Engineer: The target is an endonuclease-reverse transcriptase from Obtectomera, possibly a single domain: MELEKQTTTITQNITDTLMRTIDDKIQPLLEENKHLKSEVQTLNRKVKYLEEMNKKNNIILHGVKETENNYAKLFNIITDILQKMNVKIEKYEINKYYRLGKKQDESKIRPILISFTSYQRKAEIMKNKAKMPPKIFLTEDFSKEKLELRKNLQQQLKEEREKGNEAYIKNNKLIVRGKPEAEKRKREISMSPRNIQKQPNSTEGNNLIAPSKMHKTDAFAYMRARSFSLAEKQTQPHKA

The starting design is a 68-residue minibinder: MTLEEMIDMLDNPENFTEEEYDEMFEEFQERMKEYDEDDESFNQQLDIVFFKLAELAEELAKRKKKKQ

Structure prediction before any mutation:
Amino acid sequence: MELEKQTTTITQNITDTLMRTIDDKIQPLLEENKHLKSEVQTLNRKVKYLEEMNKKNNIILHGVKETENNYAKLFNIITDILQKMNVKIEKYEINKYYRLGKKQDESKIRPILISFTSYQRKAEIMKNKAKMPPKIFLTEDFSKEKLELRKNLQQQLKEEREKGNEAYIKNNKLIVRGKPEAEKRKREISMSPRNIQKQPNSTEGNNLIAPSKMHKTDAFAYMRARSFSLAEKQTQPHKA
Amino acid sequence: MTLEEMIDMLDNPENFTEEEYDEMFEEFQERMKEYDEDDESFNQQLDIVFFKLAELAEELAKRKKKKQ
């Protein structure tokens, strides 16, 4: 009776004291942990920003056969390719260049990283990307995080366009404009006699091309048929 | 063929033969001629198709080595 109450009171007092002592020791550590986590987040953002600034002047050339036997020959290969793109590069405009990765797989062509001293020069080269020689491809030097962001943006763009929304990517952000005017245009088109005009510049068949849900076998058959049709127009006999 | 269609097909690289890879790469090069520096959506898709083709080429090369 009295002993049971006394034991319960003592146990409660010890438990309360212990819990307060634990809280007093833990609270400063929790605050420091929270502060350190915030500092780590800030530093991570800074590192990512600096990493991207360091890479912004870089391009990567893919598909360039490894015919060079030294650093100077690699430079000549690079400038020759850029010259074919109508871009004349002087040696002082390139900060560094080298093959990426190790020379282990002879069937695999290692990409070339090229760092320019000027962003304007890198941007000019990127504008001429369509002038690349055959089998050569030019990309920017993106971090893993940025490559993943771009992949996610493309998935989001596809999803929004499947919903019927107008969407595009600008400055690595998805911009969605909501429902397009297609539903209003469908109603207005049924009222418009504009198709009576014989002008070919407004043909109604502009979307009759290959369906987007084409199976692989059908897609390759379509591409072969297109190529065969172009070759038939030449009508020249081949020489054995 | 659109770049989006090419991406969808290349998501299943197991089904490609070496000849189909070559034809897809030629189609990719035709689409690259339509490059517009201001069209970020198209430009990102060009890069994606290229990297998927590069991965497919690596897989095809591995298939050849397994015959040794």
């Amino acid at each position: 009776m009295e002993l049971e109450k006394q034991t319960t009171t003592i146990t409660q007092n010890i438990t309360d004291t212990l819990m307060r002592t634990i809280d007093d020791k833990i609270q400063p550590l929790l605050e420091e942990n929270k502060h350190l986590k915030s500092e780590v987040q800030t530093l991570n953002r800074k590192v990512k920003y600096l990493e991207e600034m360091n890479k912004k002047n870089n391009i990567i050339l893919h598909g360039v056969k490894e015919t060079e036997n030294n650093y100077a020959k690699l430079f000549n290969i690079i400038t020759d390719i850029l010259q074919k793109m109508n871009v004349k590069i002087e040696k002082y405009e390139i900060n560094k260049y080298y093959r990426l990765g190790k020379k282990q797989d002879e069937s695999k062509i290692r990409p070339i990283l090229i760092s320019f001293t000027s962003y304007q020069r890198k941007a000019e080269i990127m504008k001429n990307k369509a002038k690349m020689p055959p089998k050569i491809f030019l990309t920017e030097d993106f971090s893993k995080e940025k490559l993943e962001l771009r992949k996610n943006l493309q998935q989001q763009l596809k999803e929004e366009r499947e919903k019927g929304n107008e969407a595009y990517i600008k400055n690595n952000k998805l911009i969605v404009r909501g429902k397009p005017e297609a539903e209003k245009r469908k109603r207005e088109i049924s009222m418009s006699p504009r198709n009576i005009q014989k002008q070919p510049n407004s043909t109604e068949g502009n979307n009759l091309i290959a369906p987007s849900k084409m199976h692989k076998t059908d897609a390759f058959a379509y591409m072969r048929a297109r190529s065969f049709s172009l070759a038939e127009k030449q009508t020249q006999p081949h020489k054995a | 063929m659109t770049l989006e269609e090419m991406i969808d097909m290349l998501d299943n690289p197991e089904n490609f033969t070496e000849e189909e890879y070559d034809e897809m790469f030629e189609e990719f090069q035709e689409r690259m001629k339509e490059y517009d520096e201001d069209d970020e959506s198209f430009n990102q898709q060009l890069d994606i198709v290229f990297f998927k083709l590069a991965e497919l080429a690596e897989e095809l090369a591995k298939r050849k080595k397994k015959k040794q």

Where does it sit?

Analyst: Its first two helices meet a helical stretch of the target around K216, F220 and M223, and helix 1 also reaches target K158 and R161. Helices 2 and 3 cover target F137, on a strand, and helix 3 extends past target R150, Q154 and I169. All structures and outcomes here are computed rather than measured.

Engineer: Binder E23, in helix 2, rests on target F220 and salt-bridges R224. Would the E23K mutant bind less well than the start?

Analyst: Yes, less well, by prediction. No reliable pose emerges, so a cost from reversing the charge near target R224 is only a possibility.

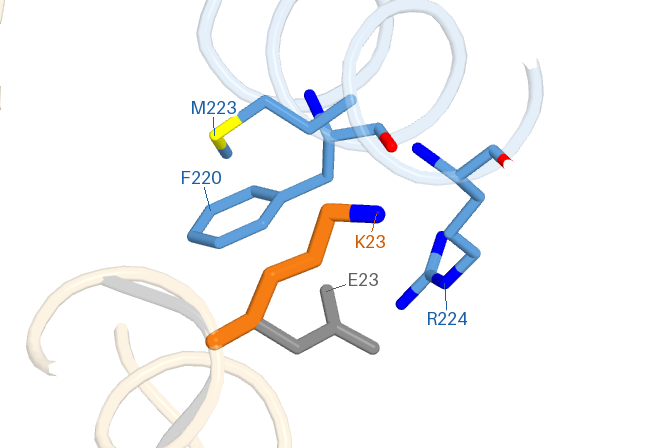
E23K overlaid on the earlier pose, with the old side chain gray, the new one orange, and target F220, M223 and R224 blue. Here and below, any dashes link polar atoms that lie close in one sampled model; the text follows the consensus of the predictions, so the two can differ.

Engineer: Binder M32, in helix 2, lies against target F137. Assume M32Y is introduced. Is binding predicted to drop?

Analyst: Yes, it's predicted to drop. Tyrosine is bulkier and less flexible, but the placement is too uncertain to establish a cause.

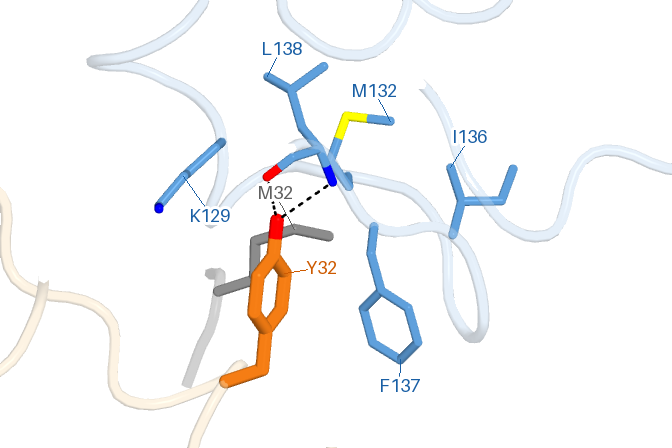
M32Y with target K129, M132, F137 and L138.

Engineer: Binder E27 touches target M223 and salt-bridges R226. In helix 3, Q45 hydrogen-bonds to target Q154, and F51 meets target H62 and T139. Is E27L+Q45D+F51L a weaker or stronger partner?

Analyst: Far weaker, it appears from the prediction. The pose is unresolved, and the blame can't be divided among the mutations.

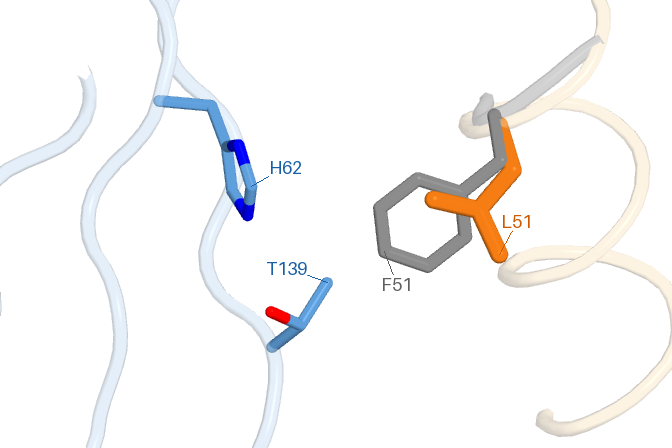
F51L overlaid on the earlier pose, with target H62 and T139.

Engineer: Binder loop residue N15 makes a backbone hydrogen bond to target K216, and E23 pairs with target R224. Say whether N15E+E23W raises binding.

Analyst: It doesn't; it sharply lowers predicted binding. There is no dependable structure to show whether tryptophan finds any replacement contact.

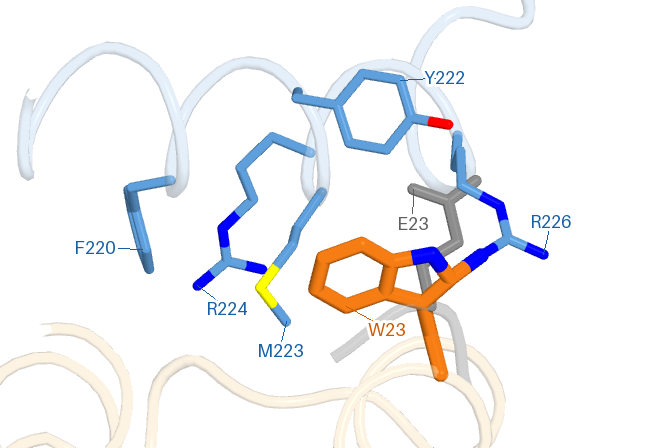
E23W with target F220, M223 and R224.

Engineer: Binder E19, in helix 2, has no consistent target contact. Does E19F weaken binding?

Analyst: Yes, it's predicted to. The mutant has no clear placement, and the contacts don't explain the loss.

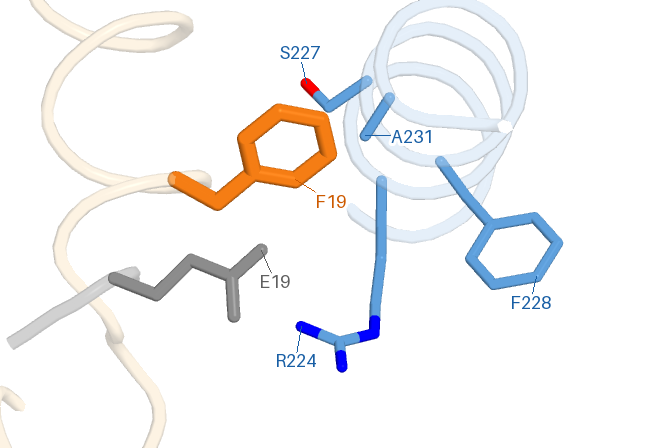
E19F with target R224, S227 and F228.

Engineer: Binder E4 salt-bridges target R161, while E20 pairs with target K216 and touches F220. What's your best estimate: does E4D+E20W strengthen, weaken or preserve binding?

Analyst: Weakens it greatly, by this estimate. The geometry is uncertain, but shortening one acid and removing another could disrupt both salt bridges.

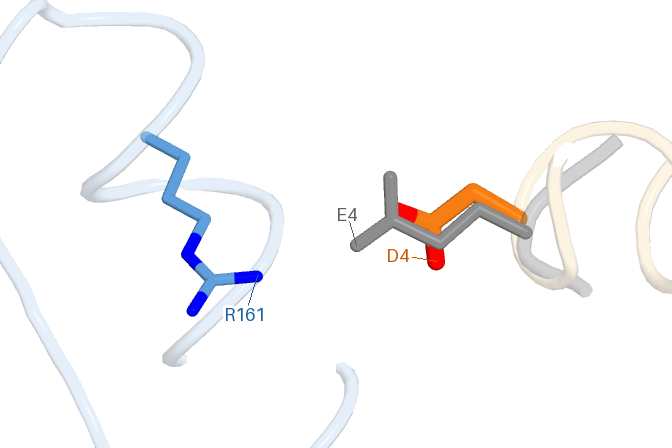
E4D overlaid on the earlier pose, with target R161.

Engineer: In helix 2, M24 rests against target F220, and Q29 grazes target P134 and K135. Would M24T+Q29M bind less well than the best design so far?

Analyst: Yes, far less well in the prediction, with no trustworthy pose. Threonine is shorter and less suited to helices, which may matter, though its effect isn't isolated.

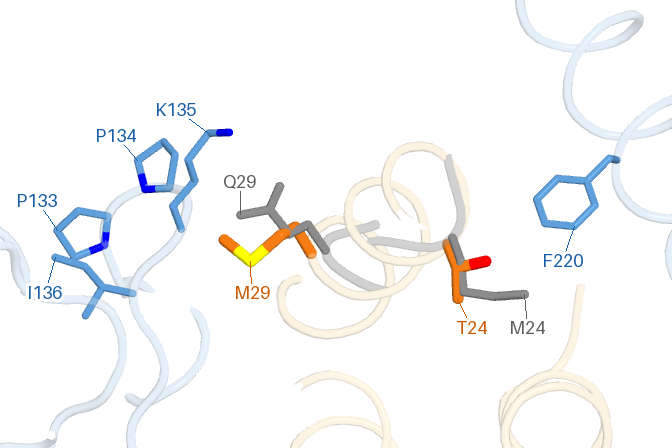
M24T+Q29M overlaid on the earlier pose, with target P134, K135 and F220.

Engineer: Binder E5 skims target P211, M32 contacts target F137, and E40 hydrogen-bonds to the target backbone at K170 and N171. With E5M+M32F+E40Q, is binding predicted to drop?

Analyst: Yes, it's predicted to drop steeply. Neutral glutamine might accept those hydrogen bonds less well, but the pose is unsettled and any of the mutations could contribute.

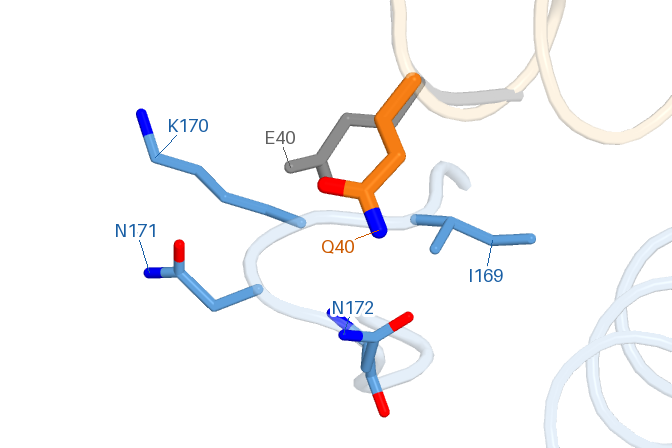
E40Q overlaid on the earlier pose, with target K170 and N171.

Engineer: Binder N15 has its backbone bond to target K216, and F25, in helix 2, leans on target K135. Is N15L+F25M a weaker or stronger partner?

Analyst: Weaker, the prediction suggests. Losing the ring may cost packing, though the new contacts can't be read reliably.

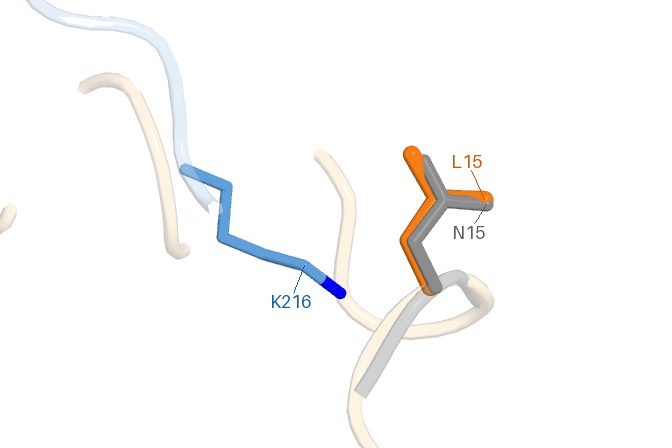
N15L overlaid on the earlier pose, with target K216.

Engineer: Binder A61, late in helix 3, just brushes target S107. Say whether A61H raises binding.

Analyst: It doesn't; computed binding falls a long way. No convincing pose forms, and so faint an original contact doesn't explain the drop.

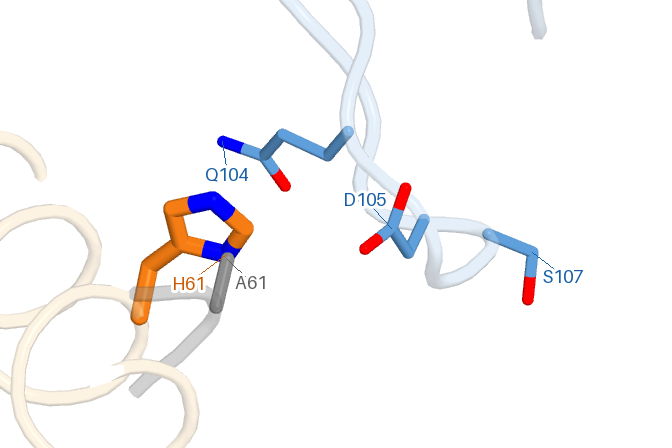
A61H with target Q104, D105 and S107.

Engineer: Binder R31 has no steady partner. S41, in helix 3, hydrogen-bonds through its backbone to target Q154 and also bonds to the backbone of target I169. Does R31K+S41T weaken binding?

Analyst: No, it strengthens predicted binding, making this the best design so far. K31 has no steady partner either, and T41 keeps only the I169 bond. Binder M32 gains contact with target K129, and L46 with target F137, while binder E23 and E58 lose some packing. Threonine's extra methyl may help seat the helix, but neither mutation is tested alone.

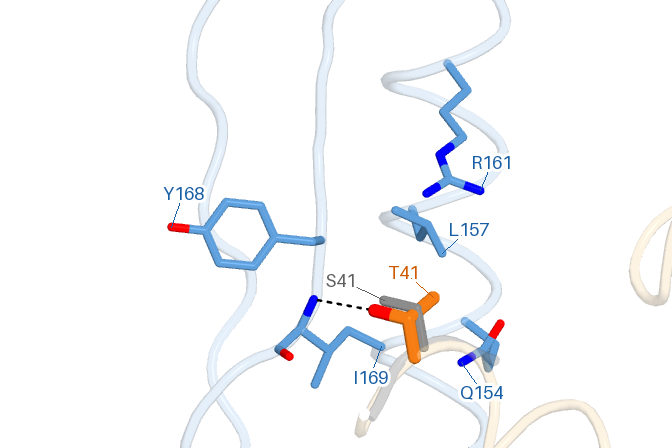
S41T with target Q154, L157 and I169.

Engineer: In that design, binder E5 lacks a stable contact, D47 salt-bridges target K129 and R150, and E58 pairs with target K108. Do you estimate that E5Q+D47A+E58D strengthens, weakens or preserves binding?

Analyst: Weakens it severely, by this estimate. Removing the acid between two positive target residues is a plausible cause, although the mutations come together and the pose is unreliable.

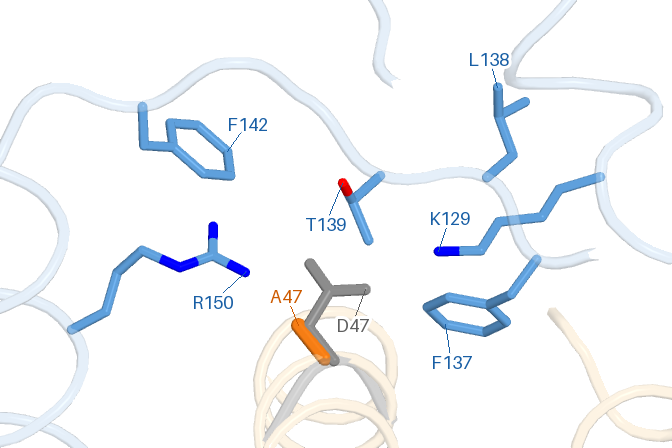
D47A overlaid on the earlier pose, with target K129 and R150.

Engineer: Binder E27 now has no steady contact, Q45 bonds to target Q154, and F50 sits against target H62 and F137. Would E27L+Q45M+F50M bind less well than the best design so far?

Analyst: Yes, much less well, by prediction. Its placement is unclear, but the methionines may be poor substitutes for a hydrogen-bonding amide and an aromatic ring.

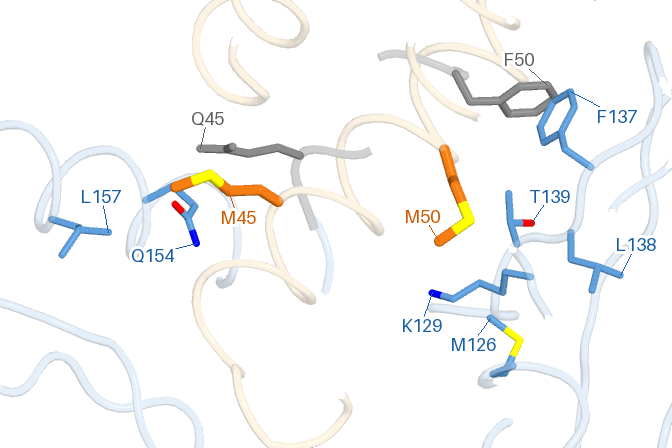
Q45M+F50M with target F137, T139 and Q154.

Engineer: Binder M32 now touches target K129, M132 and F137. Assume M32Y is added to R31K+S41T. Is binding predicted to drop?

Analyst: No, it's predicted to stay about level, so it isn't kept. Y32 hydrogen-bonds to the target backbone at K129 and L138. The pose shifts, bringing binder F25 and Q29 onto target F137, but parting L46 from that ring and F51 from target H62. Gains and losses may cancel. Since the same mutation hurts the starting design, context seems to matter.

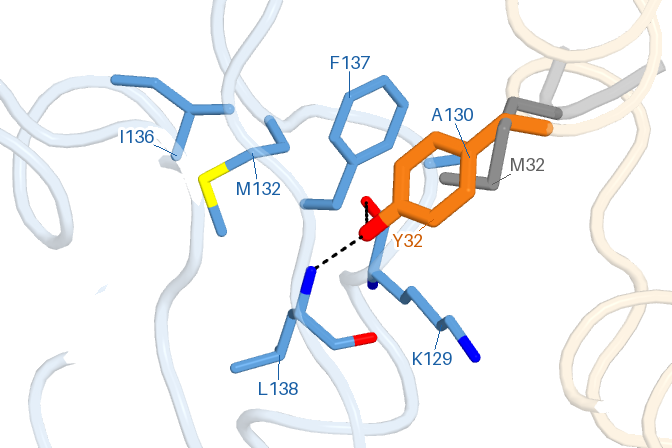
M32Y with target K129, F137 and L138, the old binder overlaid on the new pose.

Engineer: Binder Q44, in helix 3, contacts target R150 and I169 and hydrogen-bonds to Q154. Is the Q44L mutant a weaker or stronger partner?

Analyst: Stronger, it appears from the prediction, and Q44L is carried forward. In a shifted pose, leucine nestles among target R150, L153, Q154 and I169, and binder I7 reaches target Q154. Two hydrophobic side chains and the carbon stems of two polar ones line this spot, so nonpolar packing probably outweighs the lost hydrogen bond.

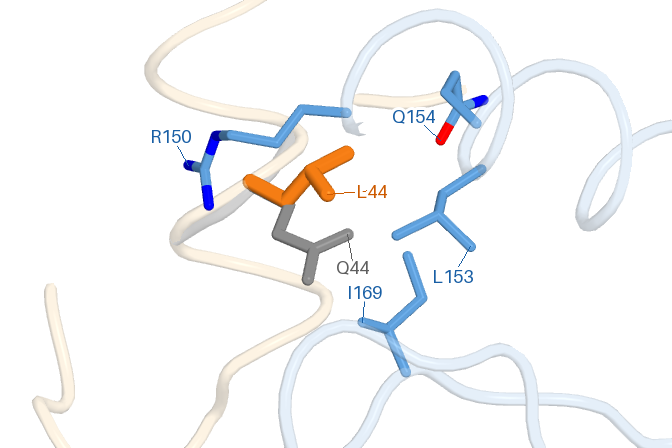
Q44L with target R150, L153, Q154 and I169, the old binder overlaid on the new pose.

Engineer: Binder D8 salt-bridges target K158. F28 and F50 both contact target F137, and F50 also meets target H62. Say whether D8T+F28E+F50L raises binding.

Analyst: It doesn't; it lowers modelled binding drastically. The pose shifts, T8 hardly reaches target K158, E28 has no steady partner, and L50 retains only target F137. Losing a salt bridge and aromatic packing together is the likely cost.

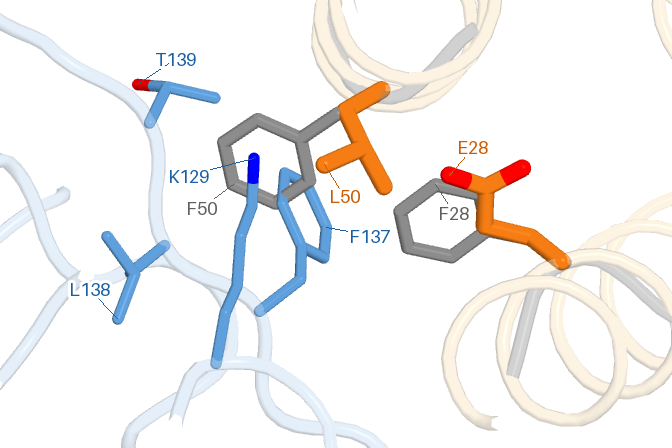
F28E+F50L with target K129, F137 and T139, the old binder overlaid on the new pose.

Engineer: Binder loop residue P13 has no regular contact, M32 lies on target M132 and F137, and F51 now only grazes target L147. Does P13E+M32Y+F51L weaken binding?

Analyst: No, it's predicted to strengthen it, and all three are kept. As the pose shifts, binder E13, E14 and F16 engage target K216. Y32 bonds to the target backbone at K129 and L138 while contacting K129, M132 and F137, and L51 stays peripheral. An acid near lysine and a hydroxyl near backbone could both help, but the credit can't be separated.

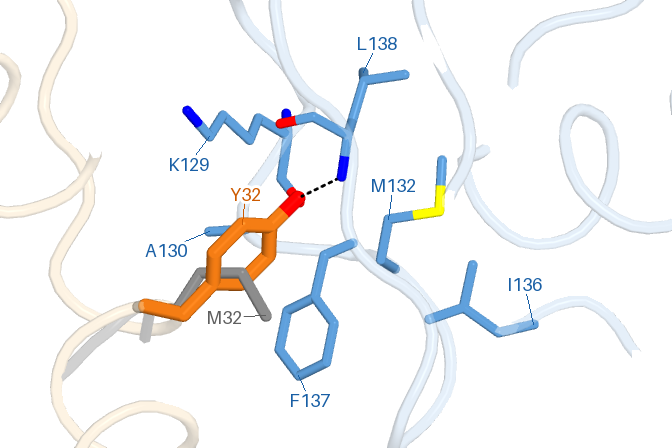
M32Y with target K129, M132, F137 and L138, the old binder overlaid on the new pose.

Engineer: Binder E23 touches target F220 and salt-bridges R224, loop residue Y35 rests on target K127 and K129, and A54 has no steady contact. Your best estimate: does E23K+Y35A+A54Q strengthen, weaken or preserve binding?

Analyst: Roughly preserves it, by this estimate, and the mutant isn't adopted. K23 loses its partners, A35 keeps target K129, Q54 brushes target H62, and binder D47 loses its bridge to target K129. Those lost contacts may be dispensable here, or offset, even though E23K alone hurts the starting design.

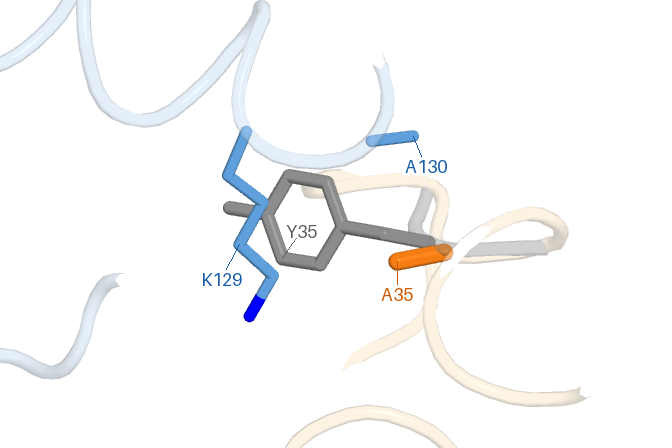
Y35A with target K129 and A130, the old binder overlaid on the new pose.

Engineer: Which design is best overall?

Analyst: The one carrying P13E+R31K+M32Y+S41T+Q44L+F51L, with a confidently modelled interface and far better predicted binding than the start: MTLEEMIDMLDNEENFTEEEYDEMFEEFQEKYKEYDEDDETFNLQLDIVFLKLAELAEELAKRKKKKQ

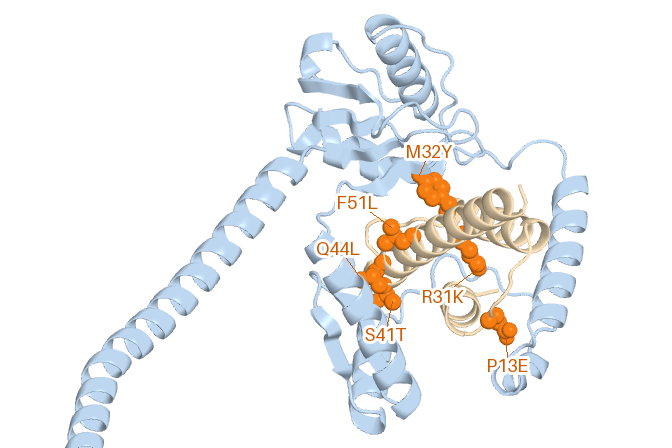
The final complex, target pale blue and binder pale orange, with side chains that differ from the start as orange spheres.

Engineer: What does this target want from a binder?

Analyst: The predictions favor hydrophobic packing bordered by acids. The clearest single gain is leucine at binder position 44, against target L153 and I169. Nearby, binder E40 and T41 hydrogen-bond to target backbone, and Q45 to target Q154.

Around target F137, they favor aromatic binder residues F25, F28 and F50. Tyrosine at 32 adds backbone hydrogen bonds, but its value depends on the surrounding design. Binder M9, F16 and M24 cover target F220.

The binder's acids meet positive target residues: E4 with R161, D8 with K158, E20 with K216, E27 with R226, and D47 with K129 and R150. The predictions disfavor shortening or removing these acids, or stripping the rings around target F137, though that evidence comes from combined mutations. They also caution against assuming that lightly engaged positions can take bulk, as E19F and A61H illustrate.